The target was an outer membrane lipoprotein-sorting protein from Flavobacteriales.

Target sequence: MRLFLYILFFCAAFSVSAQSSDAKNRMLELLNQLLSTPKYECDITIKIDVKFINMKERTGKMMYHSPEKIDYKIKGFAFLPKNELTSSSTKLLSNDFVAIGLEDQLINNQPCAVIKVIPIDIESTIVAGQFWINNNNEVCKMTFVTKDKGSYTANLFYKNNPFKLPSKAIVTFDVKDQKLPALLTGDLEGYSSEDTFNEVSKGKIEINYFNYTIN

Starting minibinder sequence: NEDEELKKNLKRVFKALEAYFADKMKEGFKKIDKGDKQGDKDVKKYLKVLRKIIKKAKKNPNSKEVVDEVMDELDDEETKKDLKSVYDEAQ

Folding the sequences together gives this model.
Amino acid sequence: MRLFLYILFFCAAFSVSAQSSDAKNRMLELLNQLLSTPKYECDITIKIDVKFINMKERTGKMMYHSPEKIDYKIKGFAFLPKNELTSSSTKLLSNDFVAIGLEDQLINNQPCAVIKVIPIDIESTIVAGQFWINNNNEVCKMTFVTKDKGSYTANLFYKNNPFKLPSKAIVTFDVKDQKLPALLTGDLEGYSSEDTFNEVSKGKIEINYFNYTIN
Amino acid sequence: NEDEELKKNLKRVFKALEAYFADKMKEGFKKIDKGDKQGDKDVKKYLKVLRKIIKKAKKNPNSKEVVDEVMDELDDEETKKDLKSVYDEAQ
């Protein structure tokens, strides 16, 4: 009886302790994964749907060298947001940050840990990030809020990729999410922009990734 | 050697403070999700505490001095009590 009670108490105590520090450790593991990603190539298709821009789907190649250096070769297209998602993640996580574990959520019927990341440096161009991480340590969704460029949301999908690289990304731009930046820009007390945007243009970028070659 | 012990203590104290105030911010975000305006004020307050601690900790490895200086800069007595309690527990 005493040994059984000790085992139960020990297991419960260990679980509570792991949860209280889990958010920070999970974000540090993600950083390590991003920095250790090998060079690779893949084919992509990209579709950009923003107000006043009607672009047909384009096909091209992507060459990943590092979070800060990604090259694209896309025939007939020169305007492409480069490096933003991976570079923003690496930038946010490579400096001092606070990680806040929020309630788990379902993303496409997958339970995800939800972690908000707030940089310590008030001068950071990224005000906050949020990551949805499934049980395979894959990022299913992320958001970034910036001081001047609004917010970005990426939904990421994975399909039988042994390297935890996405098969699809849907990136949306939504300036109305700036309520969170006003909350977290501590030096701008009373700052709020919830009433300042009557019409907000939304952009959408869809990227499919296939034929990965790891170098 | 004495500096190494101070740095080890500061790291231990900061991990405890970070965990505690991150949990308080989690509760603040729950209030925000329910539309409670107090949640916004709570998150700003707790984030300010952690930012003060980190800023001072970069210049002073003595955790007692860092915590005492931050408490002196705070107006909220409940937050001061919590900060002190977490510090004492981490000893």

All the structures and binding effects described here were predicted by computation, and none was measured.

The first variant put phenylalanine in place of Leu47, which lay on the binder's second helix against target Ile118. With this mutation introduced, the predicted affinity for the target fell. The ring reached target Val98, Ile120 and Leu184 as well as Ile118, and binder Ala19 met target Ser17, but binder Arg51 lost its hydrogen bond to the backbone of target Pro119. The extra bulk may have disturbed that neighboring arginine.

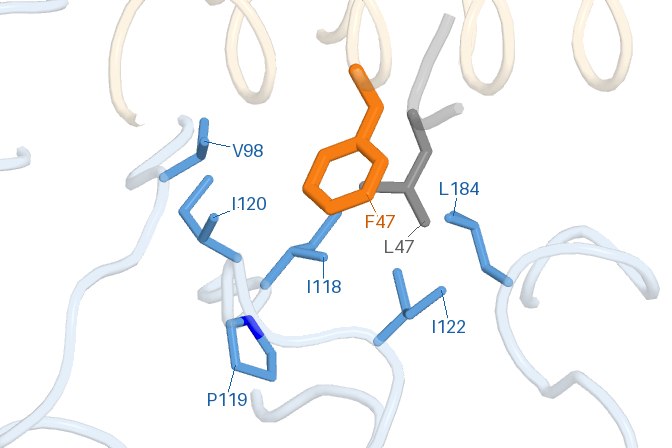
Phenylalanine (orange) in place of binder Leu47 (gray), with target residues in blue, including Val98, Ile118, Ile120 and Leu184. Throughout, dashed lines are the polar contacts of just the one model drawn; the text counts only contacts that most of the models share.

Next came tyrosine in place of Lys26, a first-helix residue that rested on target Gly101 and Leu102. As a result, a great deal of predicted affinity was lost. The binder could no longer be placed reliably on the target, so there were no new contacts to inspect. Possibly a rigid ring did not fit where a flexible lysine had.

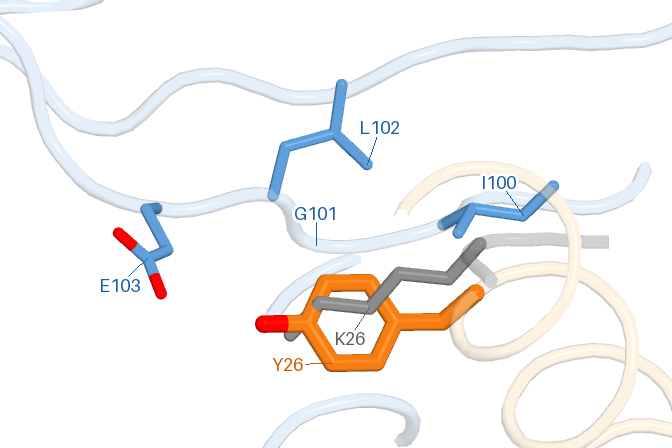
Tyrosine in place of binder Lys26, beside target Ile100, Gly101, Leu102 and Glu103.

One variant combined glutamine in place of Phe29, phenylalanine in place of Ile32 and methionine in place of Arg51. On the first helix, Phe29 had covered target Ile100, Leu102 and Lys116, while Ile32 had no consistent partner. Arg51 had hydrogen-bonded to the target backbone at Pro119 and Ile120 and lain along Ile120 and Ile122. Following these mutations, the binder was expected to bind far less tightly. No dependable complex emerged. Losing either the ring or the hydrogen bonds could have been responsible, but this variant could not separate the causes.

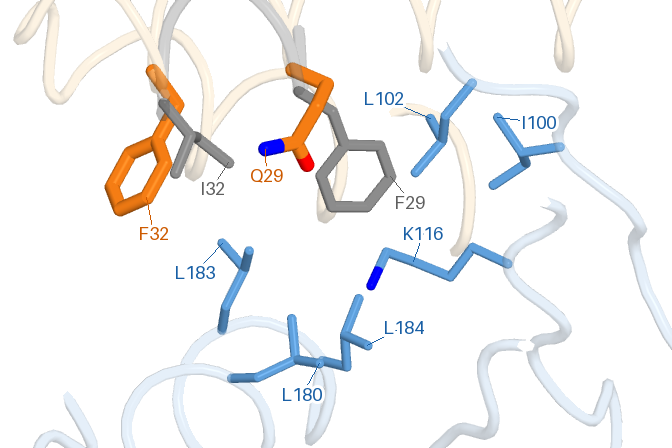
Glutamine and phenylalanine in place of binder Phe29 and Ile32, overlaid on the earlier pose near target Ile100, Lys116 and Leu183.

Another carried histidine in place of Lys26, isoleucine in place of Leu47 and asparagine in place of Lys58. Lys26 had contacted target Gly101 and Leu102, Leu47 had met target Ile118, and Lys58, on the second helix, had formed a salt bridge with target Asp96. With these mutations introduced, the computed affinity dropped sharply. The binder's position became uncertain, and no single mutation could be blamed.

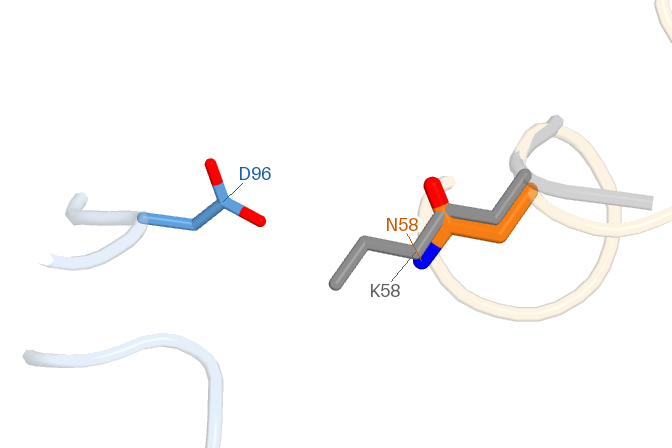
Asparagine in place of binder Lys58, overlaid on the earlier pose beside target Asp96.

The starting design, still the parent sequence, then received leucine in place of Ile54, a second-helix residue touching target Ile120. As a result, predicted affinity was neither appreciably gained nor lost, and the mutation was not kept. Leucine touched target Asp96 as well as Ile120, and the binder shifted: its Lys26 gained contact with target Ile100 and a hydrogen bond to the Gly101 backbone, while its Phe29 left target Leu102. These changes may have roughly canceled.

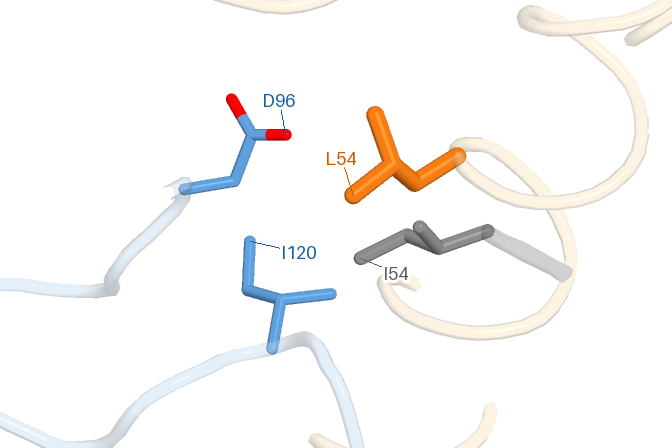
Leucine in place of binder Ile54, with target Asp96 and Ile120.

The same position, against target Ile120, was also tried with lysine in place of Ile54. Following this mutation, the binder was predicted to bind much more tightly, and the variant became the parent sequence. Lysine kept the Ile120 contact and formed a salt bridge with target Asp96. Leucine had reached both residues without benefit, so the charge was the likely source of the gain. Lysine suits such a boundary because its methylenes can lie on a hydrophobic surface while its amino group pairs with a carboxylate.

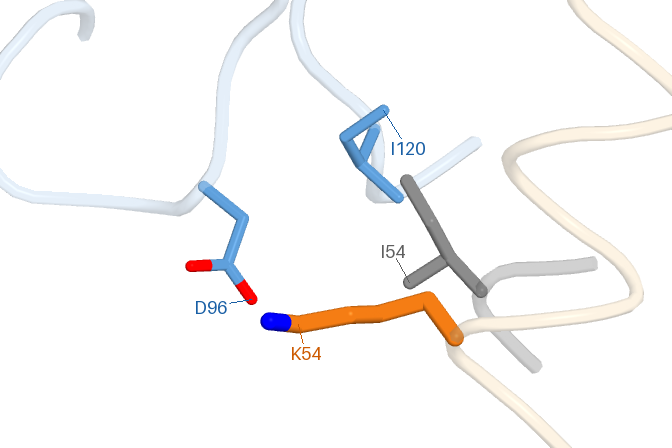
Lysine in place of binder Ile54, with target Asp96 and Ile120.

On this background, arginine was put in place of Phe29, whose ring lay across target Ile100, Leu102, Lys116 and Ile118. With arginine introduced, the modelled affinity fell steeply. No well-defined binding mode remained. The mutation probably stripped the cover from a hydrophobic patch while bringing a positive charge close to target Lys116.

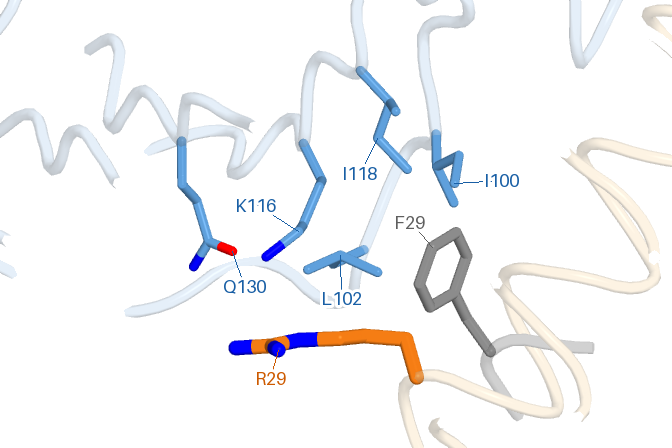
Arginine in place of binder Phe29, with target Ile100, Leu102, Lys116, Ile118 and Gln130.

Methionine in place of Arg51 was then tested alone, at the residue that bonded to the backbone of target Pro119 and Ile120 and leaned on Ile120 and Ile122. As a result, much of the predicted affinity was lost. Methionine still touched both isoleucines, and binder Phe14 gained contact with target Ile120, but the hydrogen bonds were gone. Hydrophobic contact with this loop was apparently no substitute for a guanidinium group donating to its carbonyls.

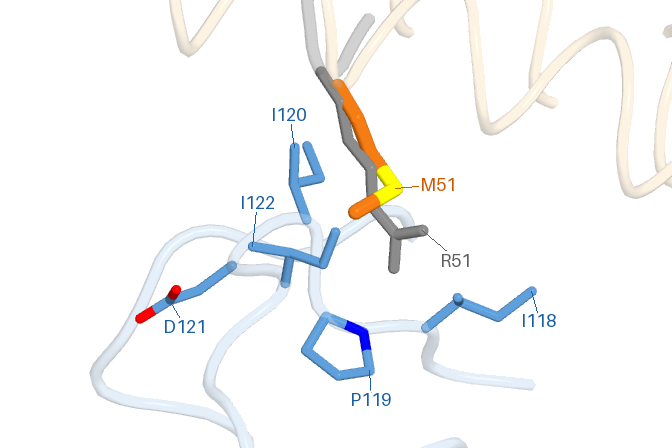
Methionine in place of binder Arg51, beside the target stretch from Ile118 to Ile122.

In the binder's fourth helix, lysine went in place of Glu77, which had no persistent contact with the target. Following the charge reversal, the binder was expected to bind about as tightly as the parent sequence, which was retained. The lysine found no partner either, and was presumably too remote for its charge to matter.

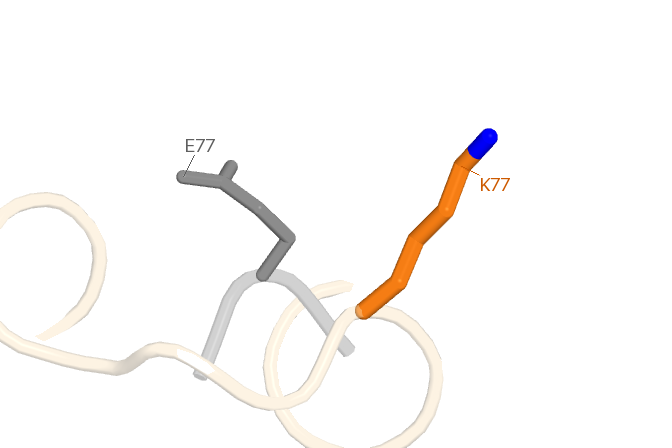
Lysine in place of binder Glu77, with no target residue near enough to be drawn.

Valine in place of Leu74 altered a binder loop residue that also lay off the interface. With valine introduced, the predicted affinity held about steady, and the parent sequence stayed as it was. Valine did not engage the target, and the loop seemed to tolerate the smaller side chain.

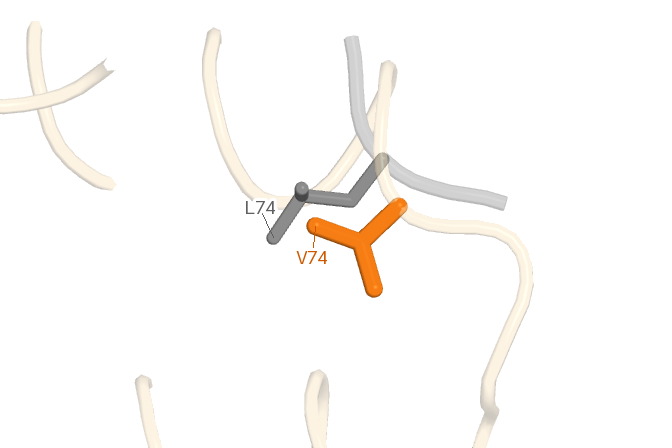
Valine in place of binder Leu74, with no target residue within drawing range.

Back on the second helix, threonine was put in place of Leu47, the partner of target Ile118. As a result, computed affinity was lost by a wide margin. The complex could not be modelled with confidence. Threonine was probably too short and polar for this hydrophobic surface, and together with the phenylalanine result this suggested a need for something close to leucine in both size and character.

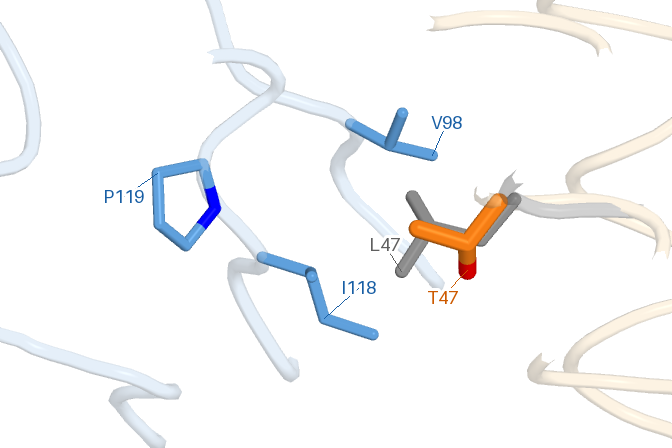
Threonine in place of binder Leu47, overlaid on the earlier pose with target Val98, Ile118 and Pro119.

Phenylalanine in place of Lys45 changed a second-helix residue with no regular target contact. Following this mutation, the binder was predicted to bind more tightly, and the variant became the parent sequence. The ring made no lasting contact with the target either. Elsewhere, binder Leu50 gained contact with target Ile120, and binder Glu18 came near the similarly charged target Asp96. An indirect effect on how the helices sat was possible, but the contacts did not clearly explain the gain.

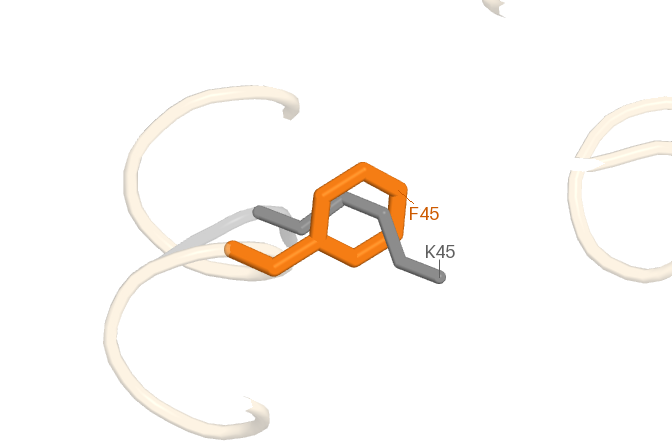
Phenylalanine in place of binder Lys45, with no target residue close enough to show.

The next variant had glutamate in place of Arg51, the hydrogen-bond donor to target Pro119 and Ile120 and the neighbor of Ile122. With glutamate introduced, the predicted affinity fell far below that of the parent sequence. The binder had no convincing placement. A carboxylate cannot donate those bonds, and it would probably be unwelcome among backbone carbonyls and near target Asp121.

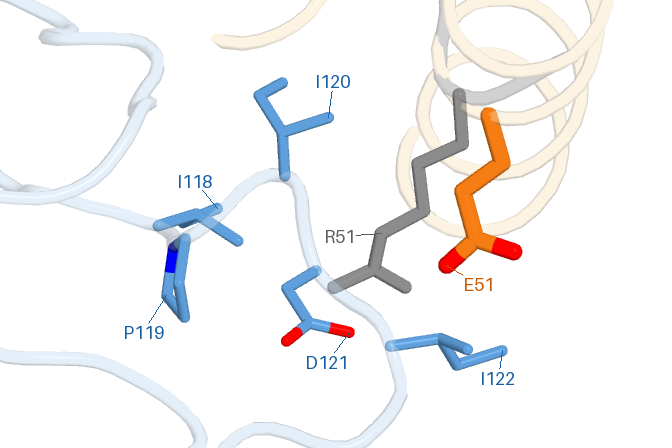
Glutamate in place of binder Arg51, overlaid on the earlier pose along target Ile118 to Ile122.

Leucine in place of Phe14, glycine in place of Lys26 and glutamate in place of Asp40 were made together. Lys26 had been touching target Gly101, whereas Phe14 on the first helix and Asp40 on the second had no stable target contacts. As a result of these mutations, predicted affinity was gained, and all three entered the parent sequence.

Leu14 stayed off the target, Gly26 only grazed target Ile100 and Leu102, and Glu40 just brushed target Leu183. Binder Arg51 added a hydrogen bond to the backbone of target Leu184 and binder Glu18 settled against target Val98, while binder Phe29 lost target Leu102. Removing the side chain at position 26 may have let the binder seat better, though no mutation here was tested alone.

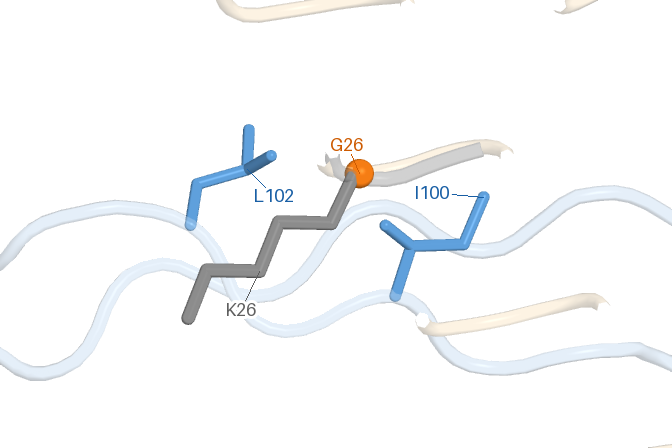
Glycine in place of binder Lys26, with the old binder overlaid on the new pose near target Ile100 and Leu102.

Tryptophan was then put in place of Met25, which reached from the first helix onto target Val98 and Ile100. Following this mutation, the binder was expected to bind much less tightly. No trustworthy arrangement of the two chains was found. A slender, flexible methionine can adapt to the face of a strand, whereas the indole was probably too large for the space.

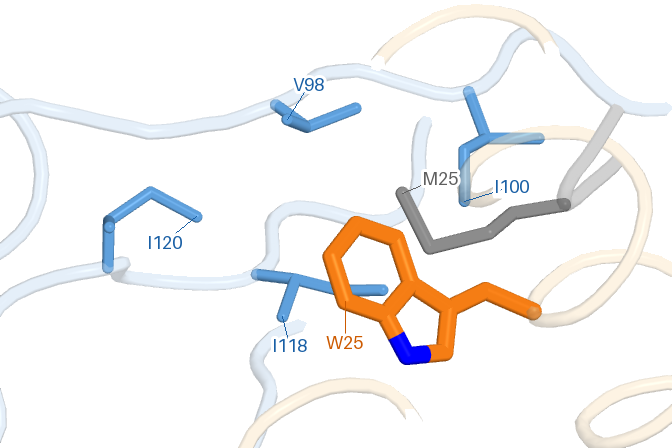
Tryptophan in place of binder Met25, with target Val98, Ile100, Ile118 and Ile120.

A further variant had leucine in place of Ala22, lysine in place of Arg51 and valine in place of Ile53. Ala22, on the first helix, had lightly touched target Val98, Ala99 and Ile100, and Ile53 had no steady partner. Arg51 had bonded to the target backbone at Pro119, Ile120 and Leu184 while resting on Ile120 and Ile122. With these mutations introduced, the modelled affinity fell heavily, and the binding geometry was left unresolved. Lysine may have been unable to span the same carbonyls, or leucine may have crowded the target strand, but the effects could not be told apart.

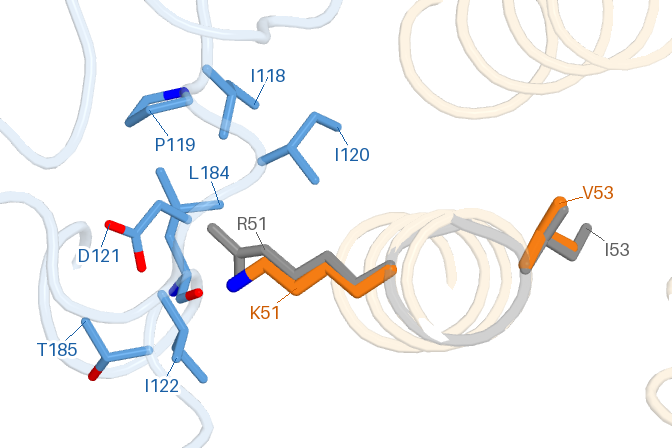
Lysine and valine in place of binder Arg51 and Ile53, overlaid on the earlier pose near target Pro119, Ile120, Ile122 and Leu184.

Methionine in place of Arg51 was tried again, now that the arginine bonded to target Leu184 as well as Pro119 and Ile120. As a result, a large share of the predicted affinity was lost. Methionine touched only target Ile120 and made none of the hydrogen bonds. Binder Glu18, Leu47 and Leu50 also parted from target Val98, Leu184 and Ile120, respectively, suggesting that the arginine had helped hold the wider interface together.

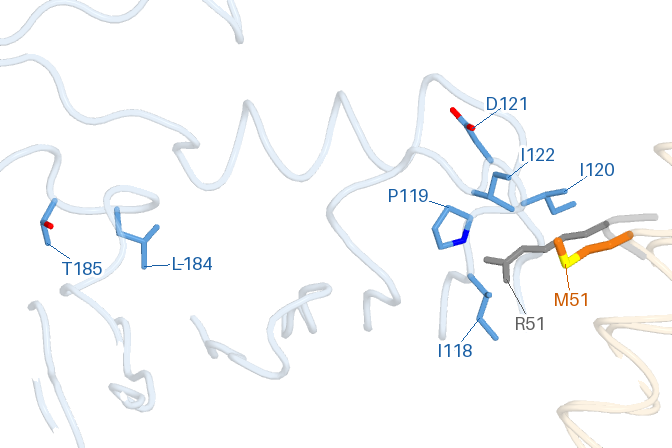
Methionine in place of binder Arg51, with target Ile118 to Ile122, Leu184 and Thr185.

Tryptophan in place of Arg51 brought an aromatic side chain to the same backbone groups and to target Ile120 and Ile122. Following this mutation, the binder was predicted to bind far less tightly. Tryptophan kept only the Ile120 contact and the binder shifted, with its Glu18 and Leu50 leaving target Val98 and its Leu47 leaving target Leu184. A large flat surface apparently could not replace arginine's array of donors.

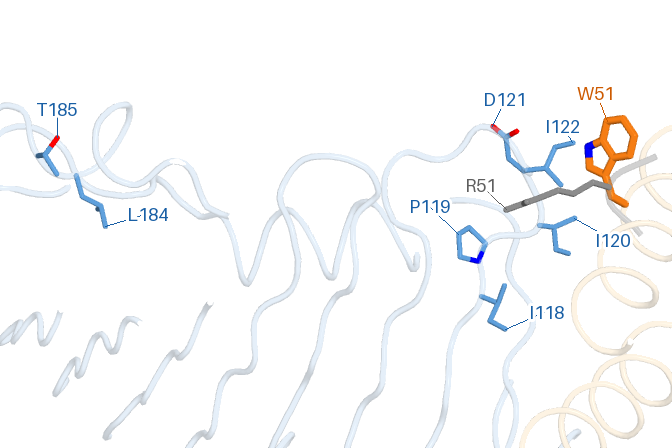
Tryptophan in place of binder Arg51, with target Ile118 to Ile122, Leu184 and Thr185.

The best design overall carried leucine in place of Phe14, glycine in place of Lys26, glutamate in place of Asp40, phenylalanine in place of Lys45 and lysine in place of Ile54. Its interface was modelled with confidence, and its predicted binding was far better than that of the starting design.

Final sequence: NEDEELKKNLKRVLKALEAYFADKMGEGFKKIDKGDKQGEKDVKFYLKVLRKIKKKAKKNPNSKEVVDEVMDELDDEETKKDLKSVYDEAQ

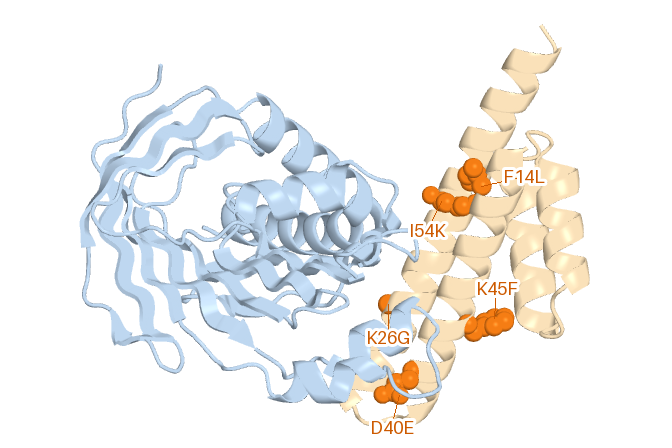
The whole final complex, with the target in pale blue, the binder in pale orange and the side chains that differ from the start as orange spheres.

Taken together, the predictions favored a binder that covered the target's hydrophobic surface and fastened it with polar contacts at the edges. Binder Met25 and Phe29 on the first helix and Leu47 and Leu50 on the second supplied the nonpolar cover for target Val98, Ile100, Ile118, Ile120 and Leu184. Arginine was preferred over everything else tried at binder position 51, where it bonded to the backbone of target Pro119, Ile120 and Leu184. Lysine was favored at binder position 54, where it paired with target Asp96 despite lying near target Lys24. That target lysine formed a salt bridge with binder Glu18, which was never varied.

The predictions also favored binder Phe45 and the combination of Leu14, Gly26 and Glu40, for less certain reasons, and were indifferent to the mutations at positions 74 and 77. They argued against large rings at binder positions 25, 26 and 47, against a positive charge at 29 or a small polar residue at 47, and most consistently against giving up Arg51.